Interviewer: The starting design is a nanobody against a bacterial polymerase nucleotidyl transferase domain-containing protein.

Target: MDIPDTKRKALEIFISKLKAEVGDKLLGIYLFGSTAKGEVTPQSDIDVLVVYSDMAEEELLKVISDIGFQIACDLGELIEPVVMSKEEYESSLGSSPFLWEVLRFGVPLFTKRK

Starting design: QVQLQESGGGLVQPGGSLRLSCAASGSVSSIAFMGWYRQDPGKGRELVALINSDGITRYAGSVKGRFTISRDNAKNTVYLEMSSLKPEDTAVYYCNAYAWGGSKIAGSFWGQGTQVTVSS

Modelled complex:
Amino acid sequence: MDIPDTKRKALEIFISKLKAEVGDKLLGIYLFGSTAKGEVTPQSDIDVLVVYSDMAEEELLKVISDIGFQIACDLGELIEPVVMSKEEYESSLGSSPFLWEVLRFGVPLFTKRK
Amino acid sequence: QVQLQESGGGLVQPGGSLRLSCAASGSVSSIAFMGWYRQDPGKGRELVALINSDGITRYAGSVKGRFTISRDNAKNTVYLEMSSLKPEDTAVYYCNAYAWGGSKIAGSFWGQGTQVTVSS
Repeated sequence: MDIPDTKRKALEIFISKLKAEVGDKLLGIYLFGSTAKGEVTPQSDIDVLVVYSDMAEEELLKVISDIGFQIACDLGELIEPVVMSKEEYESSLGSSPFLWEVLRFGVPLFTKRK
Repeated sequence: QVQLQESGGGLVQPGGSLRLSCAASGSVSSIAFMGWYRQDPGKGRELVALINSDGITRYAGSVKGRFTISRDNAKNTVYLEMSSLKPEDTAVYYCNAYAWGGSKIAGSFWGQGTQVTVSS
């Protein structure tokens, strides 16, 4: 993945911490936007799609916000998540231009097996 | 859905002080943390200071001991008190808010920037 070192480290921390905090309820993490296309500038944020199940959205957003604060503190990088429940993901597969863009041009960073 | 307005920049002599303000409006209840970044021409944005909803702060090493970030929750405003200013502090200072976009999207919102110039 051809991205700046601090952004790569930020993604690694985000993935690791999110997997640890969300566990089996985490279904996928996808990089998209300018960072996924290699069009990154120093001002670029890091866009990720997080797909999840079986938890309250507010709980997930709190977990993501706490991880985001730690990454900003440690590296100065800002993660910009979009969250999508399993139901939203499945119902959108055939109809969402956003999801088509992410799945076609994005980079899968984590996908739950089985 | 969060709008940020910076103020307080300007020209100051080395050793001087400035106070930057950043007022947030819109979906302010969704803000998880706020902070200040700065950018020299032709360079990337650099973290200066962060503060979260619990009052926990973080400073860049180059400003620690000289700058203080604080917040006024009633006004949804953060402040950066800058003292012992040096020429290398010259930059455009940007306010940042990391927030949910009112529903399920978390993200960053940025102000327009305020110029700080430290020169004799």

How does it sit?

Designer: The structures are computed, so every effect on binding is a prediction too. Numbering is sequential along each chain, not by an antibody scheme. The binder's F33 in CDR1 and L50, N52, I56 and R58 in CDR2 cover a target helix carrying F69, A72 and C73. CDR3 follows the target strand from L78 onward, while framework residues meet the target's Q43, G76 and L78.

Interviewer: The first step is L50D. What does the leucine touch?

Designer: It rests against the target's F69, A72 and C73. With aspartate, the modelled interaction gets much weaker, and no reliable pose emerges. Burying a charge against this nonpolar patch is probably costly.

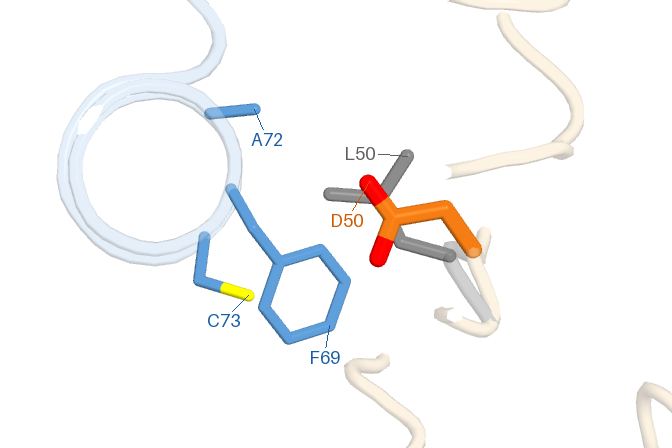
L50D overlaid on the earlier pose near target F69, A72 and C73, with the old side chain gray, the new one orange and target residues blue. Throughout, dashed lines are the polar contacts of just the one model drawn; the description keeps to bonds found in a majority of the models.

Interviewer: What about N52F, also in CDR2?

Designer: The asparagine lies against the target's F69. The edit greatly weakens the modelled interaction and leaves the placement uncertain. A rigid ring may be too bulky here.

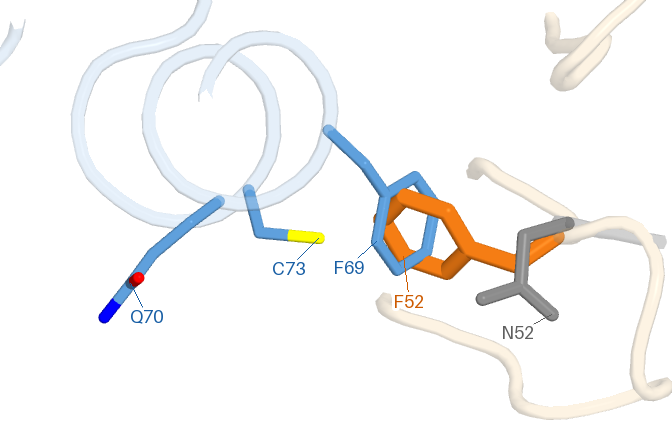
N52F overlaid on the earlier pose near target F69, Q70 and C73.

Interviewer: And F33V?

Designer: The phenylalanine bridges the target's G68, F69, A72 and L78. The modelled interaction becomes far weaker, with no dependable pose. Valine is probably too short to span helix and strand.

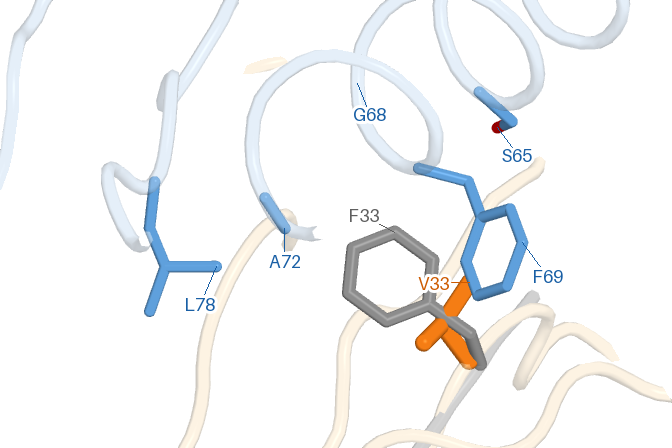
F33V overlaid on the earlier pose near target G68, F69, A72 and L78.

Interviewer: N52G removes the side chain that meets the target's F69. What happens?

Designer: The modelled interaction gets weaker, and the binder's position is unclear. Glycine offers that ring little to lean on and may loosen the loop.

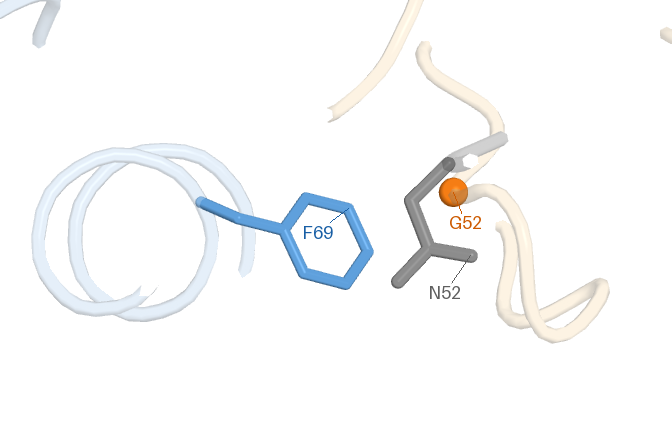
N52G beside target F69.

Interviewer: How does R58H fare?

Designer: This CDR2 arginine touches the target's C73 and hydrogen-bonds to its backbone. The modelled interaction gets stronger, so R58H enters the parent sequence, the best design so far, on which further edits build. Histidine keeps both contacts, perhaps making the same bond with less flexibility to give up.

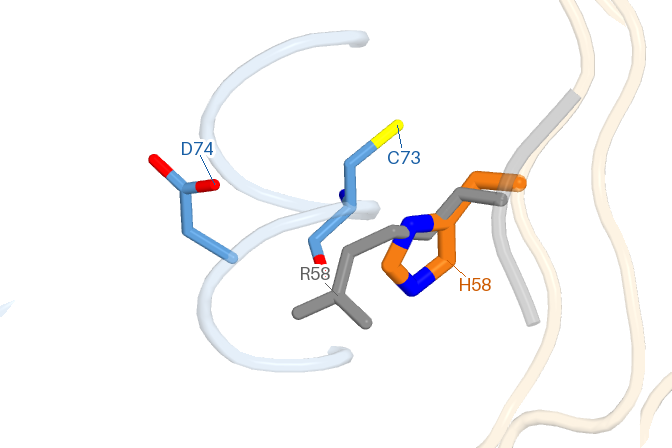
R58H beside target C73 and D74.

Interviewer: Then H58I replaces that histidine and its bond to the target's C73?

Designer: Yes, and the modelled interaction weakens sharply. No trustworthy pose remains, but isoleucine's side chain cannot form a hydrogen bond, which is a plausible cause.

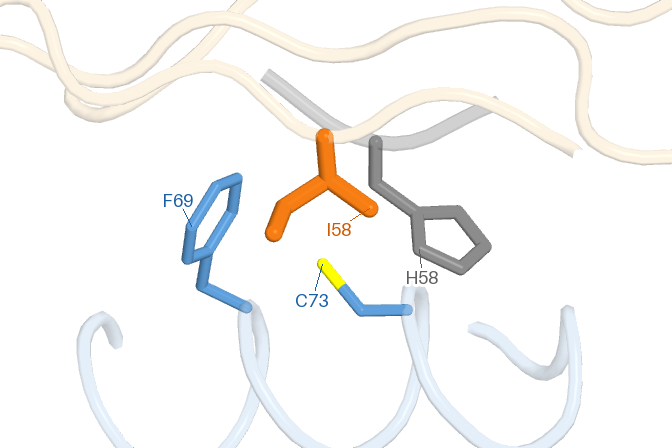
H58I beside target F69 and C73.

Interviewer: What does G107R do in CDR3?

Designer: The glycine only grazes the target's E80. The modelled interaction strengthens, and the edit is carried forward. Arginine also just brushes E80, so no salt bridge explains this. Elsewhere, binder Y37 now touches target G76 and bonds to its backbone, binder L47 reaches target C73, and binder K104 stops packing against target E88. The benefit may be indirect.

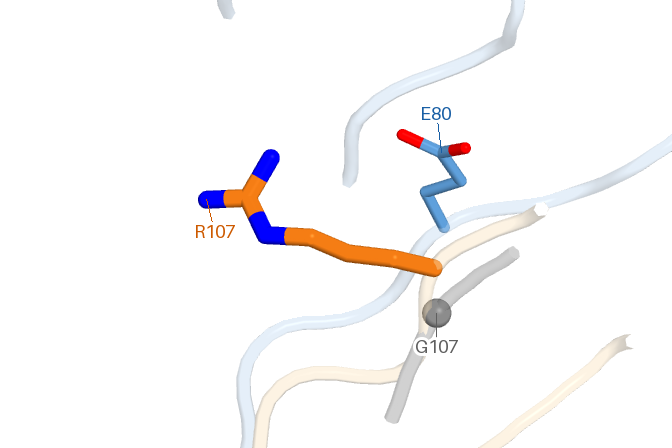
G107R beside target E80.

Interviewer: And H58L?

Designer: The histidine still touches and hydrogen-bonds to the target's C73. Leucine makes the modelled interaction much weaker. It keeps the touch but loses the bond, suggesting that nonpolar contact alone is insufficient.

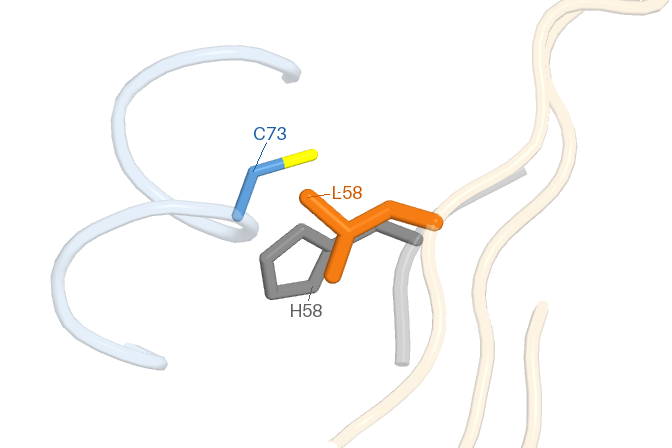
H58L beside target C73.

Interviewer: What about F33N, at the ring covering the target's G68, F69, A72 and L78?

Designer: The modelled interaction is weaker. Asparagine bonds to the backbone of target S65, which binder Y98 now touches, but of the ring's partners it keeps only F69. Binder Y37 and L47 also lose target G76 and C73, respectively. The new bond apparently cannot replace broad packing.

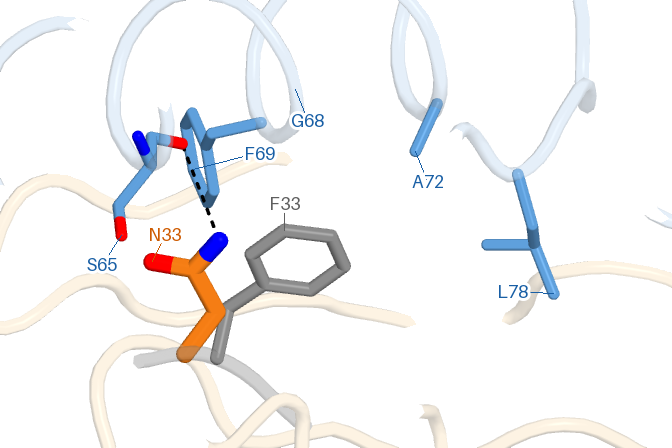
N33 replacing F33 near target S65, G68, F69, A72 and L78.

Interviewer: Where does S103T act?

Designer: In CDR3, where serine skims the target's V83. The modelled interaction is about the same, and the parent sequence stands. Threonine hydrogen-bonds to the target's E57, but a bond at the rim may merely replace one to water.

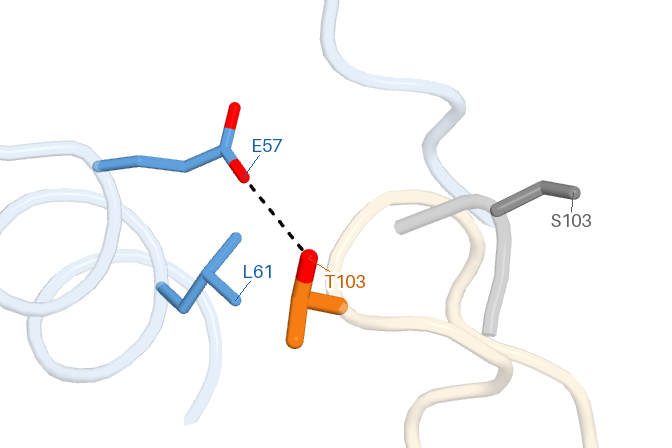
S103T near target E57 and L61, with the old binder overlaid on the new pose.

Interviewer: How about H58K, against the target's C73?

Designer: Swapping out the hydrogen-bonding histidine weakens the modelled interaction. Lysine touches C73 but misses the backbone bond, although it could donate one. Since arginine made that bond, donor geometry seems to matter more than positive charge.

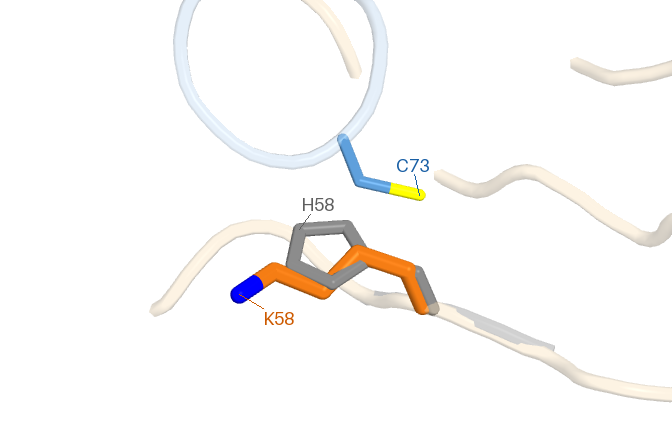
H58K beside target C73.

Interviewer: What does the paired step N52L+D54G change?

Designer: In CDR2, N52 touches the target's F69, and D54 forms a salt bridge with the target's K62. Together, the edits give a weaker modelled interaction. Leucine still meets F69, but glycine has no lasting contact, and binder I56 slips off F69. Losing the bridge could contribute, though the edits' effects cannot be separated.

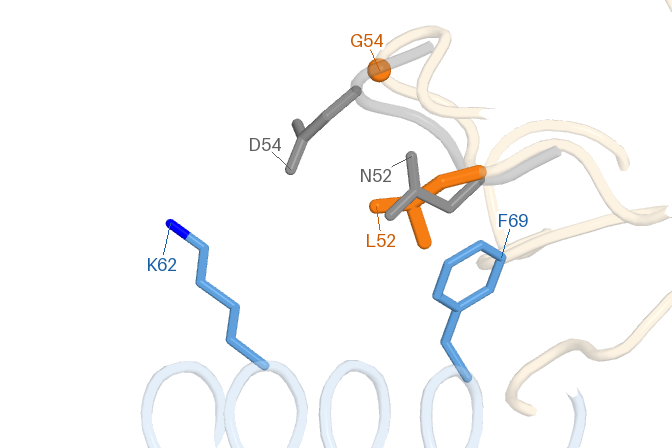
N52L+D54G near target K62 and F69.

Interviewer: And S103A, where the serine hardly reaches the target's V83?

Designer: The modelled interaction is essentially unchanged, so serine stays. Alanine makes no persistent contact. Taken with the threonine result, this suggests the position contributes little.

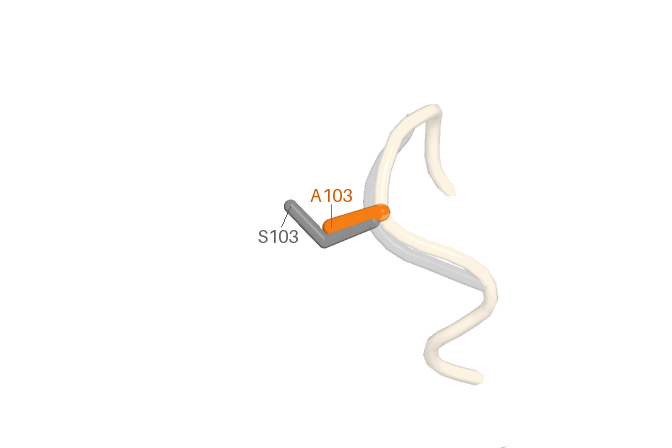
S103A, with no target residue close enough to be drawn.

Interviewer: What happens with F33L?

Designer: The ring over the target's G68, F69, A72 and L78 gives way to another hydrophobic side chain. The modelled interaction gets far weaker, without a convincing pose. Since valine and asparagine also fall short, the site probably needs a broad, flat surface.

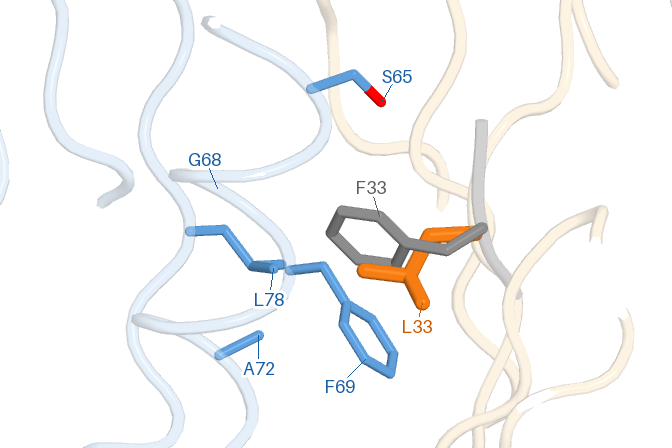
F33L near target S65, G68, F69, A72 and L78.

Interviewer: What about Y98M+I105T in CDR3?

Designer: Y98 hydrogen-bonds to the backbone of target I79, and I105 sits against target V82. The modelled interaction gets stronger, and both edits join the parent sequence. Methionine gives up the bond and lies along target L78 and E80, while threonine keeps V82. Binder R45 gains a salt bridge with target D45, though binder Y37 stops packing against target G76. A closer fit to the strand may help, but neither edit can be credited alone.

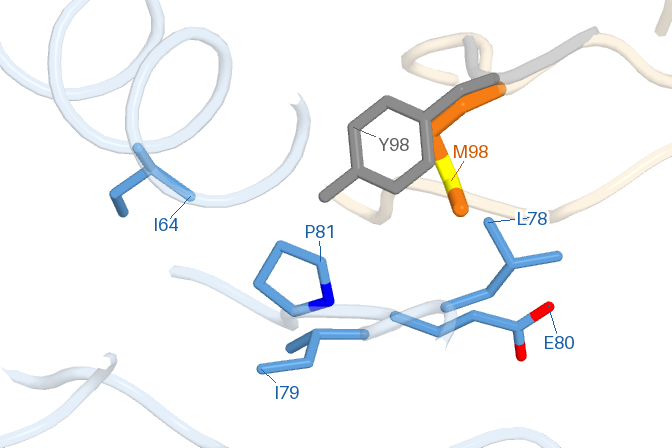
Y98M near target L78, I79, E80 and P81.

Interviewer: N52F comes up again on this parent sequence. How does it go?

Designer: The asparagine still meets the target's F69, and replacing it makes the modelled interaction much weaker. The ring touches target S65, D66 and F69, and binder L47 reaches target G76. However, binder D54 loses its bridge to target K62, and binder R45 loses its bond to target Q43 and bridge to target D45. The extra bulk probably shifts the binder.

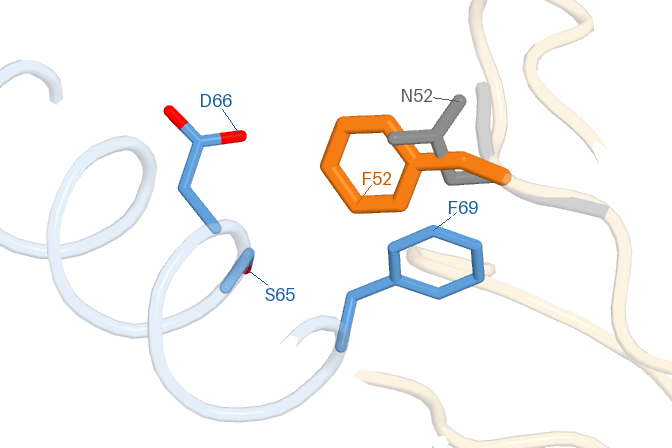
N52F near target S65, D66 and F69.

Interviewer: And V28I+K104R?

Designer: V28 in CDR1 has no regular target partner. K104 in CDR3 forms salt bridges with target E57 and E88, packs against E57 and V83, and pairs backbones with V83. The modelled interaction holds about level, so neither edit is kept. Isoleucine also stays clear, while arginine retains the bridges and backbone bond but not the V83 packing. Binder A32 gains target S65, whereas binder Y37 and R45 lose some contacts. Preserving the charge pairing may explain the similar result.

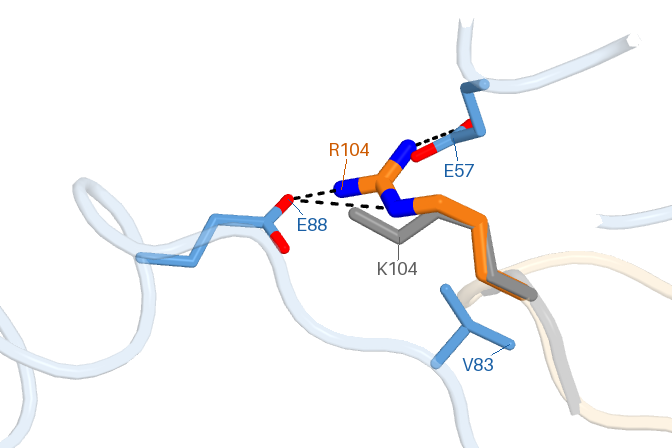
K104R near target E57, V83 and E88.

Interviewer: What does W100Y do?

Designer: This CDR3 tryptophan nestles among the target's L61, I64, P81 and V83 and hydrogen-bonds to its S65. With tyrosine, the modelled interaction weakens greatly. Only a touch on S65 remains. Binder Y37 also loses target L78, and binder R45 loses its polar links to target Q43 and D45. The smaller ring probably cannot fill the hydrophobic hollow.

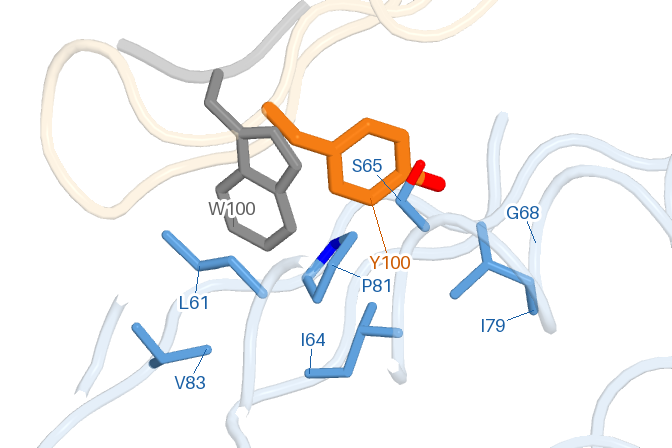
W100Y near target L61, I64, S65, P81 and V83.

Interviewer: Which design comes out best overall?

Designer: The one carrying R58H+G107R+Y98M+I105T. Its modelled interaction is much stronger than the starting design's, and its interface is predicted with confidence.

Final design: QVQLQESGGGLVQPGGSLRLSCAASGSVSSIAFMGWYRQDPGKGRELVALINSDGITHYAGSVKGRFTISRDNAKNTVYLEMSSLKPEDTAVYYCNAMAWGGSKTARSFWGQGTQVTVSS

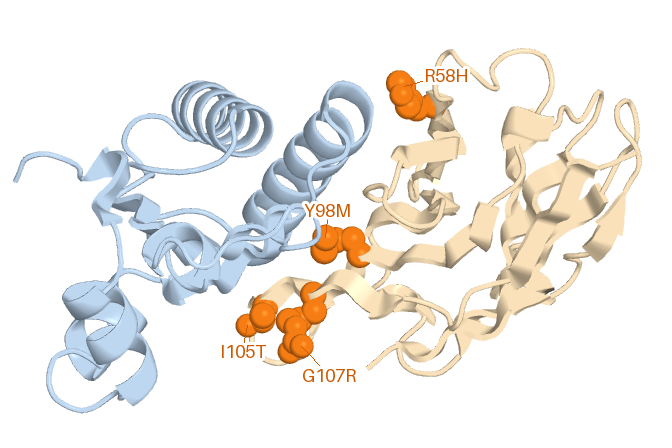
The final complex, with the target pale blue, the binder pale orange and side chains that differ from the start as orange spheres.

Interviewer: So what does this target want from a binder?

Designer: The predictions favor large aromatics at binder positions 33 and 100: phenylalanine across the target's G68, F69, A72 and L78, and tryptophan between its helix and strand. Leucine at 50 suits the neighboring nonpolar patch. Position 58 needs a well-placed donor to the target's C73 backbone, with histidine the best tried. Position 52 does best with the modestly sized asparagine.

Around that core, the favored design pairs binder D54, R45 and K104 with oppositely charged target residues and bonds CDR3's backbone to the target strand. It includes R107 and the M98 and T105 pair, while position 103 tolerates small substitutions. The predictions argue against shrinking the aromatics, putting aspartate at 50, using phenylalanine or glycine at 52, or giving up the hydrogen bond at 58.